# Mutating a nanobody against a YdhG-like protein

The target is a YdhG-like domain-containing protein from Cytophagales.

Target sequence: MTVRTFIADQPSPQREIMTILRSWILDLGQHIQEKISAKIPYFYFYGPLCYLHAQRDGVDLGFTKGYELTDEEKLLESRGRKHVKTITFFSVTQLEEQEESLRHILNEAAILNEYRFRQQQKKKAK

Starting nanobody, numbered sequentially along the chain: DVQLQASGGGSVQAGGSLRLSCVASQNILDDFIMGWYRQVPGSQRERVALIYYGRTSYAGSVEGRFTISRDNAKNSIYLQMNNLKPEDSAVYYCRALHDREYWGQGTQVTVSS

This is the structural model for those sequences.
Amino acid sequence: MTVRTFIADQPSPQREIMTILRSWILDLGQHIQEKISAKIPYFYFYGPLCYLHAQRDGVDLGFTKGYELTDEEKLLESRGRKHVKTITFFSVTQLEEQEESLRHILNEAAILNEYRFRQQQKKKAK
Amino acid sequence: DVQLQASGGGSVQAGGSLRLSCVASQNILDDFIMGWYRQVPGSQRERVALIYYGRTSYAGSVEGRFTISRDNAKNSIYLQMNNLKPEDSAVYYCRALHDREYWGQGTQVTVSS
Repeated sequence: MTVRTFIADQPSPQREIMTILRSWILDLGQHIQEKISAKIPYFYFYGPLCYLHAQRDGVDLGFTKGYELTDEEKLLESRGRKHVKTITFFSVTQLEEQEESLRHILNEAAILNEYRFRQQQKKKAK
Repeated sequence: DVQLQASGGGSVQAGGSLRLSCVASQNILDDFIMGWYRQVPGSQRERVALIYYGRTSYAGSVEGRFTISRDNAKNSIYLQMNNLKPEDSAVYYCRALHDREYWGQGTQVTVSS
């Protein structure tokens, strides 16, 4: 199953929310990879980046290393987890109101992933 | 070890512009996450902008008004600040992040109404 097919099978409003989020995540660059892992869409950029998880009335956007993100507006919640942070969207309108902030969070997450990957490669080469 | 020298601060009227510069003592821009932070007395330092290679990230409060950039040949990063507001008044610090944080000494920006 592809991420595209998975999203197409979701009910509204989850389908529309996931479609928009997928588009913003893929806008980070041509090297973003997506796959279904643990029955939900995962996205990768120099390692695990974020995931989409359908909720009863909305969609979670989760960051696997959310604890590293600045999130000055405090949009992300730990929900009792040490590393993962999540925001839930219940409508396309709510999602679009947060577009600028989310794109900056996504770019920060991408920066941190690429940095860690490049540092790890330097250690292996030595 | 790594030394950072920030400059370009000053006083401007609201709506004005300033350009901050930060020069690193070594060629570090490809290895370090570079950024600008700011602090008002009594508050924690807050992130303004980050840059790593060609990717940037900004605080929402400066989106569309501030632009971070780098010049690898000069070991420098810059912060172009446009349409300045009184709430942008702070000490601005450049930061280089690698195995640990390295901070410049800061440059004061004062925006009067």

All structures and binding effects here are computed predictions that experiments would still need to confirm.

1. The first mutant combines I33W and T56L. The binder's I33, in CDR1, rests against the target's I111 and Y115, while T56, in CDR2, only grazes N107 and I111. The prediction flags a large loss of affinity, and the starting design stays. No reliable binding pose emerges. Tryptophan may be too bulky for that hydrophobic patch, though T56L could also be responsible.

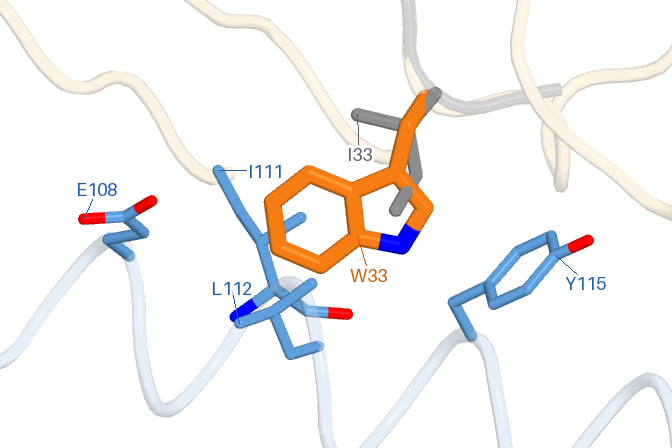
I33W laid onto the starting pose near the target's I111, L112 and Y115, with the old side chain gray, the new one orange and target residues blue. Throughout, dashed lines are the polar contacts of just the one model drawn; the discussion ignores those that don't recur across predictions.

2. Next come R55Q and T56D, both in CDR2. R55 lies against the target's F45, N107, A110 and I111, and hydrogen-bonds to N107 and the backbone of L28. T56 makes only its glancing contact. The mutant behaves as a weaker binder in the model and is dropped. Its placement is uncertain, but glutamine plausibly lacks the reach to replace arginine here.

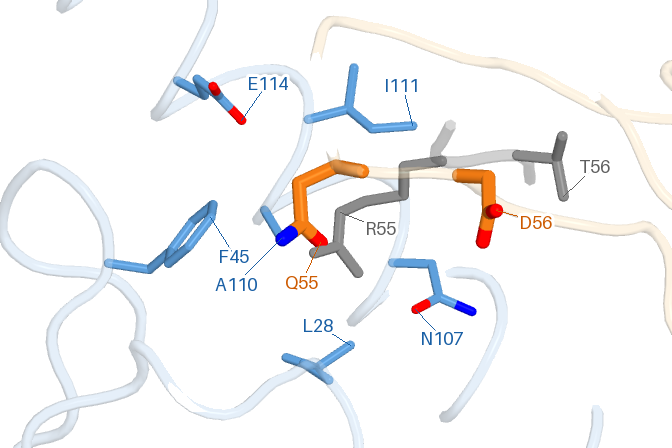
R55Q and T56D with the target's L28, F45, N107, A110 and I111.

3. This mutant pairs A59N in CDR2 with H98N in CDR3. A59 just brushes the target's E72, while H98 hydrogen-bonds to Y115 and leans on Q119. It is predicted to bind much more strongly and becomes the best design so far. N59 now hydrogen-bonds to E72, which alanine's methyl group cannot do, and N98 rests against Y115. The new bond is an appealing explanation, but either mutation could supply the gain.

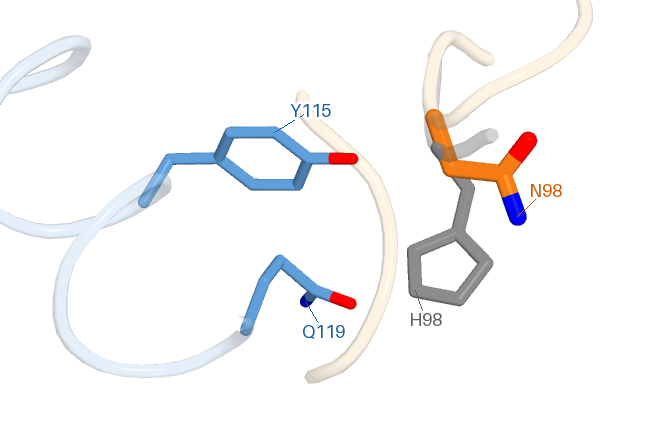
H98N beside the target's Y115 and Q119.

4. Y53G and N98T change a CDR2 tyrosine that lies against the target's R118 and the asparagine resting on Y115. The modelled grip is far looser, so neither is kept. T98 hydrogen-bonds to Y115, but G53 loses R118 and only skims E114. Removing the tyrosine's contact surface probably accounts for some of the drop.

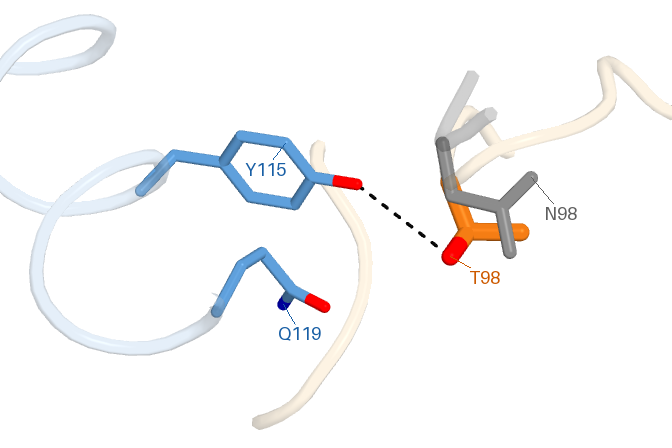
N98T beside the target's Y115 and Q119.

5. I33T and Y58V alter the contact with the target's I111 and Y115, along with a CDR2 tyrosine that lies against H104 and bonds to it through its own backbone. Predicted binding is greatly weakened, and the best design so far stands. The model cannot settle on a pose. Both replacements are smaller and threonine is more polar, so either could leave its patch poorly covered.

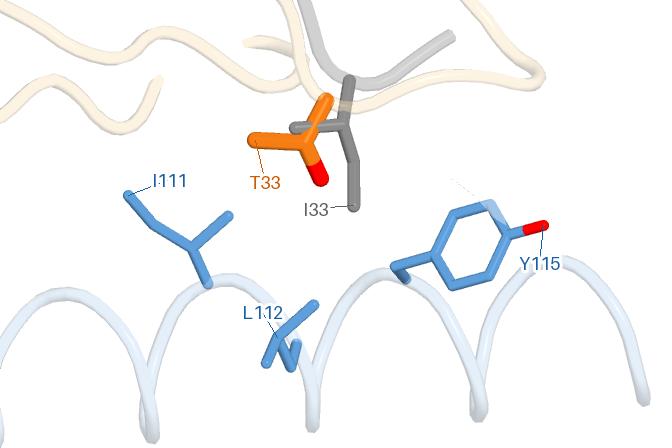
I33T near the target's I111, L112 and Y115.

6. S57A changes a CDR2 serine that hydrogen-bonds to the backbone of the target's H104 and sits against N107 and E108. The prediction flags little change in affinity, and serine stays. Alanine loses the bond but keeps the contacts with N107 and E108, suggesting that a snug fit matters more here than the hydroxyl.

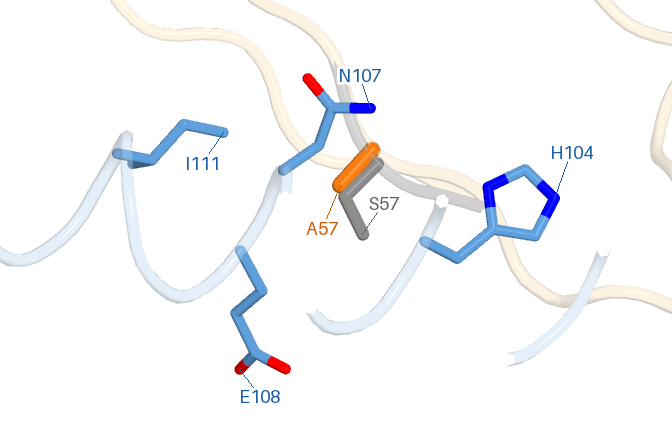
S57A among the target's H104, N107, E108 and I111.

7. S57A returns with M34S, at a CDR1 position that has no lasting target contact. This mutant behaves in the model much like the best design so far and is not adopted. A57 sits as before, and S34 stays off the target. The binder's L50 loses the target's E108, while N98 trades its close fit against Y115 for a backbone hydrogen bond. Since S57A alone is about neutral, M34S appears tolerated too.

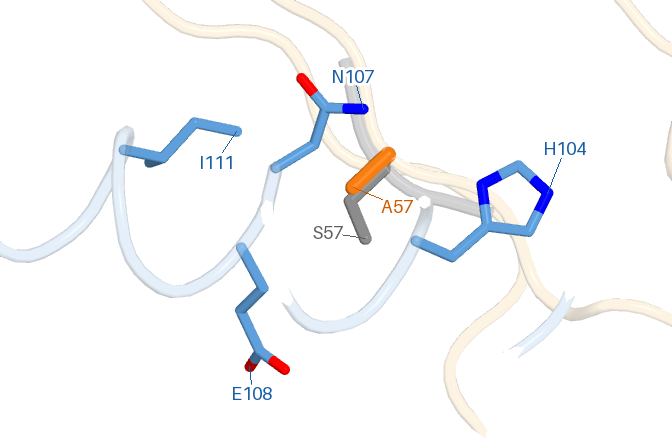
S57A, in the mutant that also carries M34S, with the target's H104, N107, E108 and I111.

8. Now D30E accompanies Y53G. D30, in CDR1, grazes the target's K122, and Y53 lies against R118. The mutant is expected to bind more weakly and is set aside. E30 finds no stable partner, G53 again only skims E114, and N98 shifts to a backbone bond with Y115. Both mutants containing Y53G fare worse, which hints that this position needs a side chain.

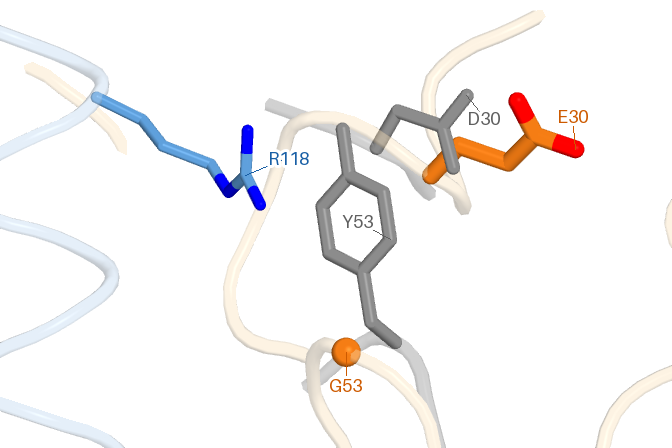
Y53G and D30E, with the target's R118.

9. F32Y and L50I change a CDR1 residue with no persistent target contact and a CDR2 leucine that touches the target's E108. The predicted grip is tighter, making this the best design so far. Y32 remains off the target, I50 settles against I111, and the binder's E63 loses its contact with H104. Pairing a hydrophobic side chain with isoleucine rather than glutamate plausibly helps, although F32Y could contribute indirectly.

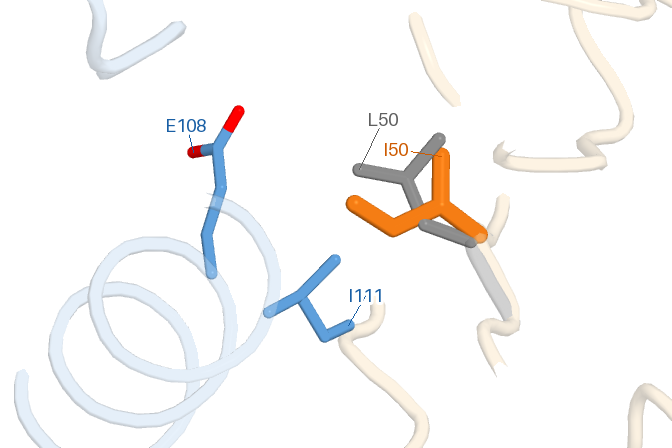
L50I near the target's E108 and I111.

10. I50T and N98H replace the isoleucine touching the target's I111 and the asparagine resting on Y115. The computed call is weaker binding, so I50 and N98 remain. H98 recovers its original contacts with Y115 and Q119, and the binder's N59 and E63 settle against E72 and H104, but T50 hardly reaches I111. Lost hydrophobic contact may outweigh those additions, or histidine may simply suit position 98 less well.

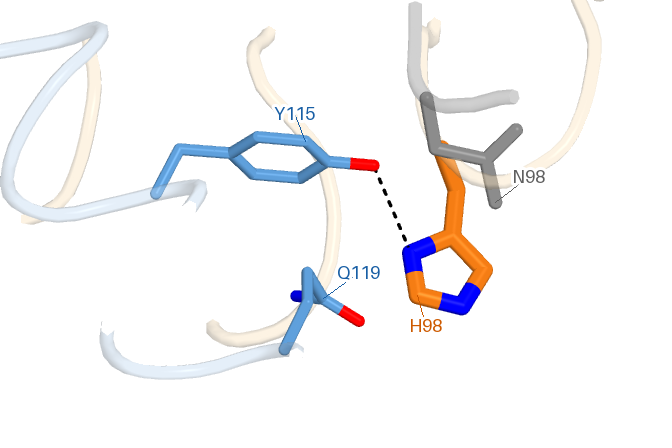
N98H beside the target's Y115 and Q119.

11. Y53W and S57G enlarge the ring that meets the target's R118 and remove the side chain next to H104, N107 and E108. The prediction flags a steep affinity loss, and both are discarded. No dependable pose is found. Tryptophan might crowd the interface, or glycine might loosen CDR2 and give up contacts that even alanine preserves.

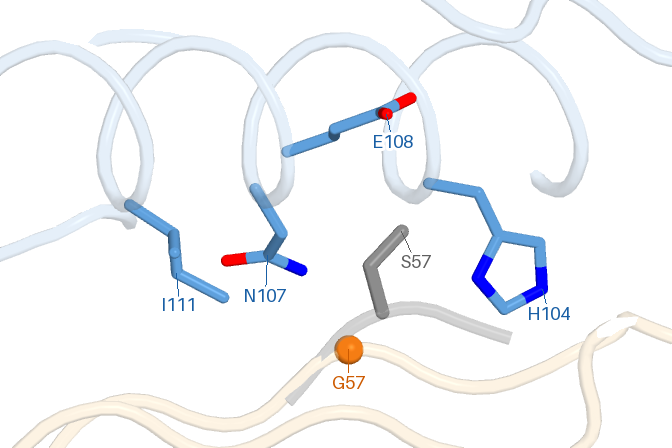
S57G among the target's H104, N107, E108 and I111.

12. R55M comes with L97D. R55 is the arginine bonded to the target's L28 and N107, while L97, in CDR3, only brushes Y115. The mutant behaves as a badly compromised binder in the model and is dropped. M55 still touches F45, N107 and I111, but loses A110 and the hydrogen bonds. D97 remains marginal to the interface. Methionine seems to mimic arginine's stalk without replacing its polar tip, though the new charge at 97 could also hurt.

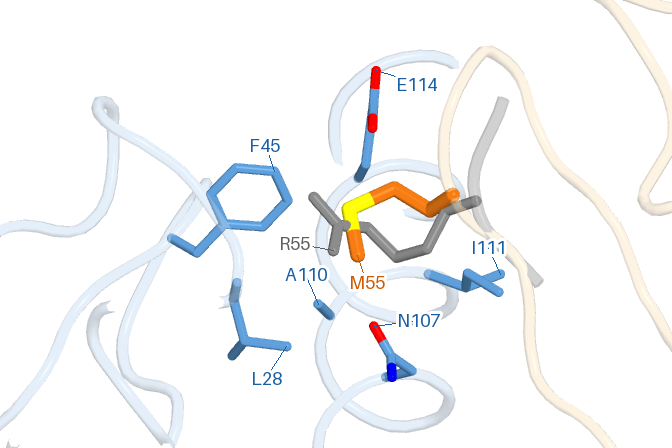
R55M with the target's L28, F45, N107, A110 and I111.

13. D31W replaces a CDR1 aspartate that forms a salt bridge with the target's K122 and a backbone hydrogen bond to Q119. It is predicted to bind much more weakly, so aspartate stays. W31 leans against K122, but the salt bridge and backbone bond are gone. A bulky neutral ring appears to be a poor substitute for a small acid beside this lysine.

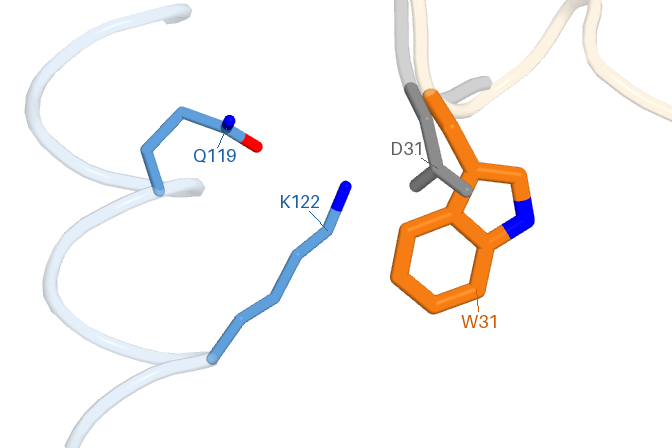
D31W near the target's Q119 and K122.

14. I33R and Y53R put arginines where the binder meets the target's I111 and Y115, and its R118, respectively. The modelled grip is far weaker, and the pair is not kept. With no trustworthy pose, the cause is uncertain, but burying a charge against the hydrophobic patch at I111 would probably be costly.

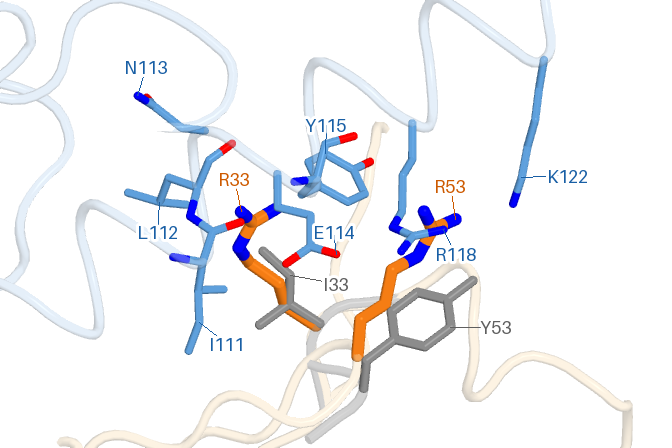
I33R and Y53R laid onto the earlier design's pose, near the target's I111, E114, Y115 and R118.

15. R55G removes the side chain that spans the target's L28, F45, N107, A110 and I111. Predicted binding is sharply weakened, and arginine stays. The model offers no convincing pose. Because this mutation stands alone, it is the clearest evidence that R55 anchors the interface, in keeping with the glutamine and methionine mutants.

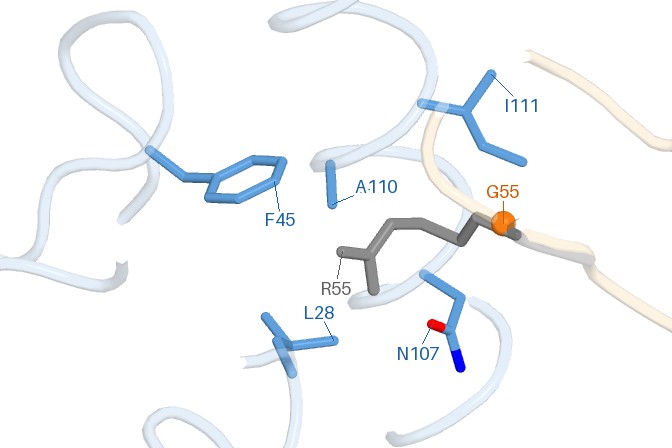
R55G laid onto the earlier design's pose, with the target's L28, F45, N107, A110 and I111.

16. D30E and L97V make conservative changes to residues that graze the target's K122 and Y115, respectively. The prediction flags essentially no change in affinity, and the best design so far stands. E30 has no lasting contact, and V97 still only brushes Y115. The binder's R47, N59 and E63 pick up contacts with T70, E72 and H104, without evident benefit. The neutral result also points to Y53G as the likelier problem in mutant 8.

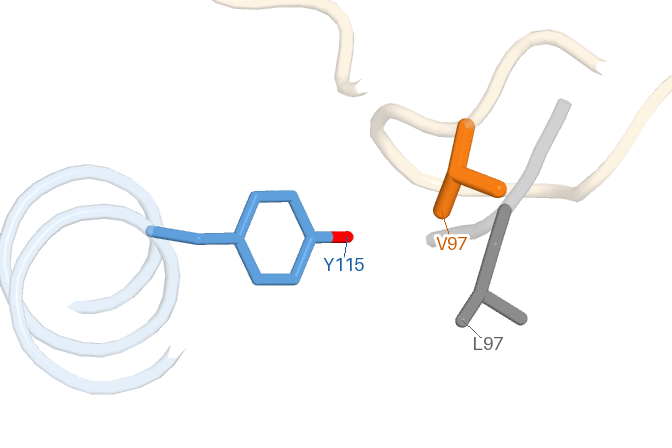
L97V beside the target's Y115.

17. Y53R alone replaces the tyrosine lying against the target's R118. It behaves as an improved binder in the model and becomes the best design so far. R53 keeps contact with R118 and adds a salt bridge to E114. Meanwhile, the binder's N98 gains a hydrogen bond to Q119, and Y52 loses touch with R118. The salt bridge probably outweighs the repulsion between the neighboring arginines. This also makes I33R the likely culprit in mutant 14.

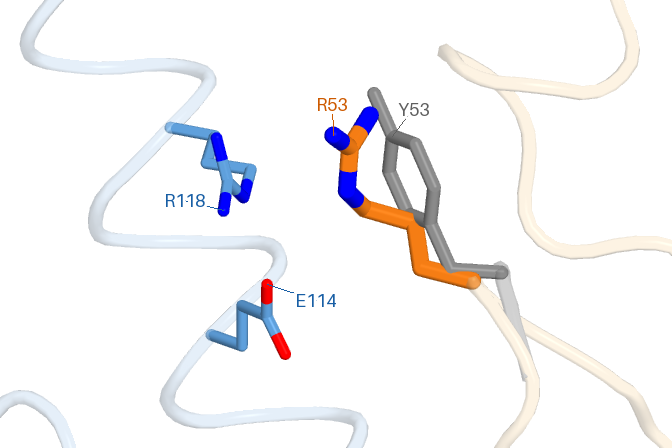
Y53R with the target's E114 and R118.

18. Y52D swaps out a CDR2 tyrosine that lies across the target's I111, E114 and Y115. It is expected to bind far more weakly and is rejected. No pose is well supported. Aspartate probably strips away the ring's broad contact while bringing a negative charge close to E114.

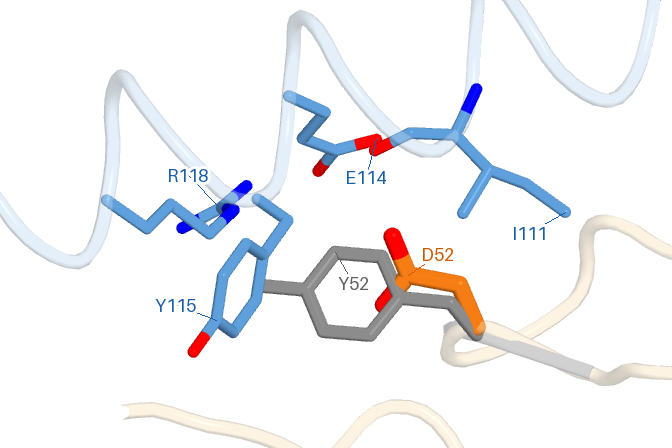
Y52D laid onto the earlier design's pose, near the target's I111, E114, Y115 and R118.

The best design overall is mutant 17, which carries F32Y, L50I, Y53R, A59N and H98N. It has a confidently modelled interface and is predicted to bind much better than the starting nanobody.

Final sequence: DVQLQASGGGSVQAGGSLRLSCVASQNILDDYIMGWYRQVPGSQRERVAIIYRGRTSYNGSVEGRFTISRDNAKNSIYLQMNNLKPEDSAVYYCRALNDREYWGQGTQVTVSS

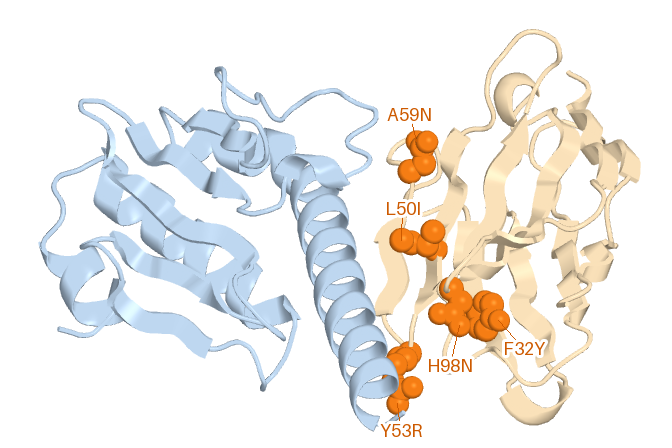
The whole final complex, with the target pale blue, the binder pale orange and side chains that differ from the start as orange spheres.

So what does this target want? The predictions favor hydrophobic cover for the helical surface around its I111 and Y115, supplied by the binder's I33, I50 and Y52. They also favor arginine at binder position 55, reaching the target's L28 backbone and N107, and at 53, pairing with E114.

Around that core, the models favor a small serine or alanine at binder position 57, Y58 against the target's H104, and D31 near Q119 and K122. Asparagines at 59 and 98 meet the target's E72 and Y115, though their benefit is seen only as a pair. The framework's R47 forms salt bridges with the target's E72 and E108, but is never varied.

The predictions argue against shortening R55, putting aspartate at 52 or tryptophan at 31. Glycine at 53 and bulky, polar or charged replacements at 33 also look unfavorable, although that evidence comes from paired mutations.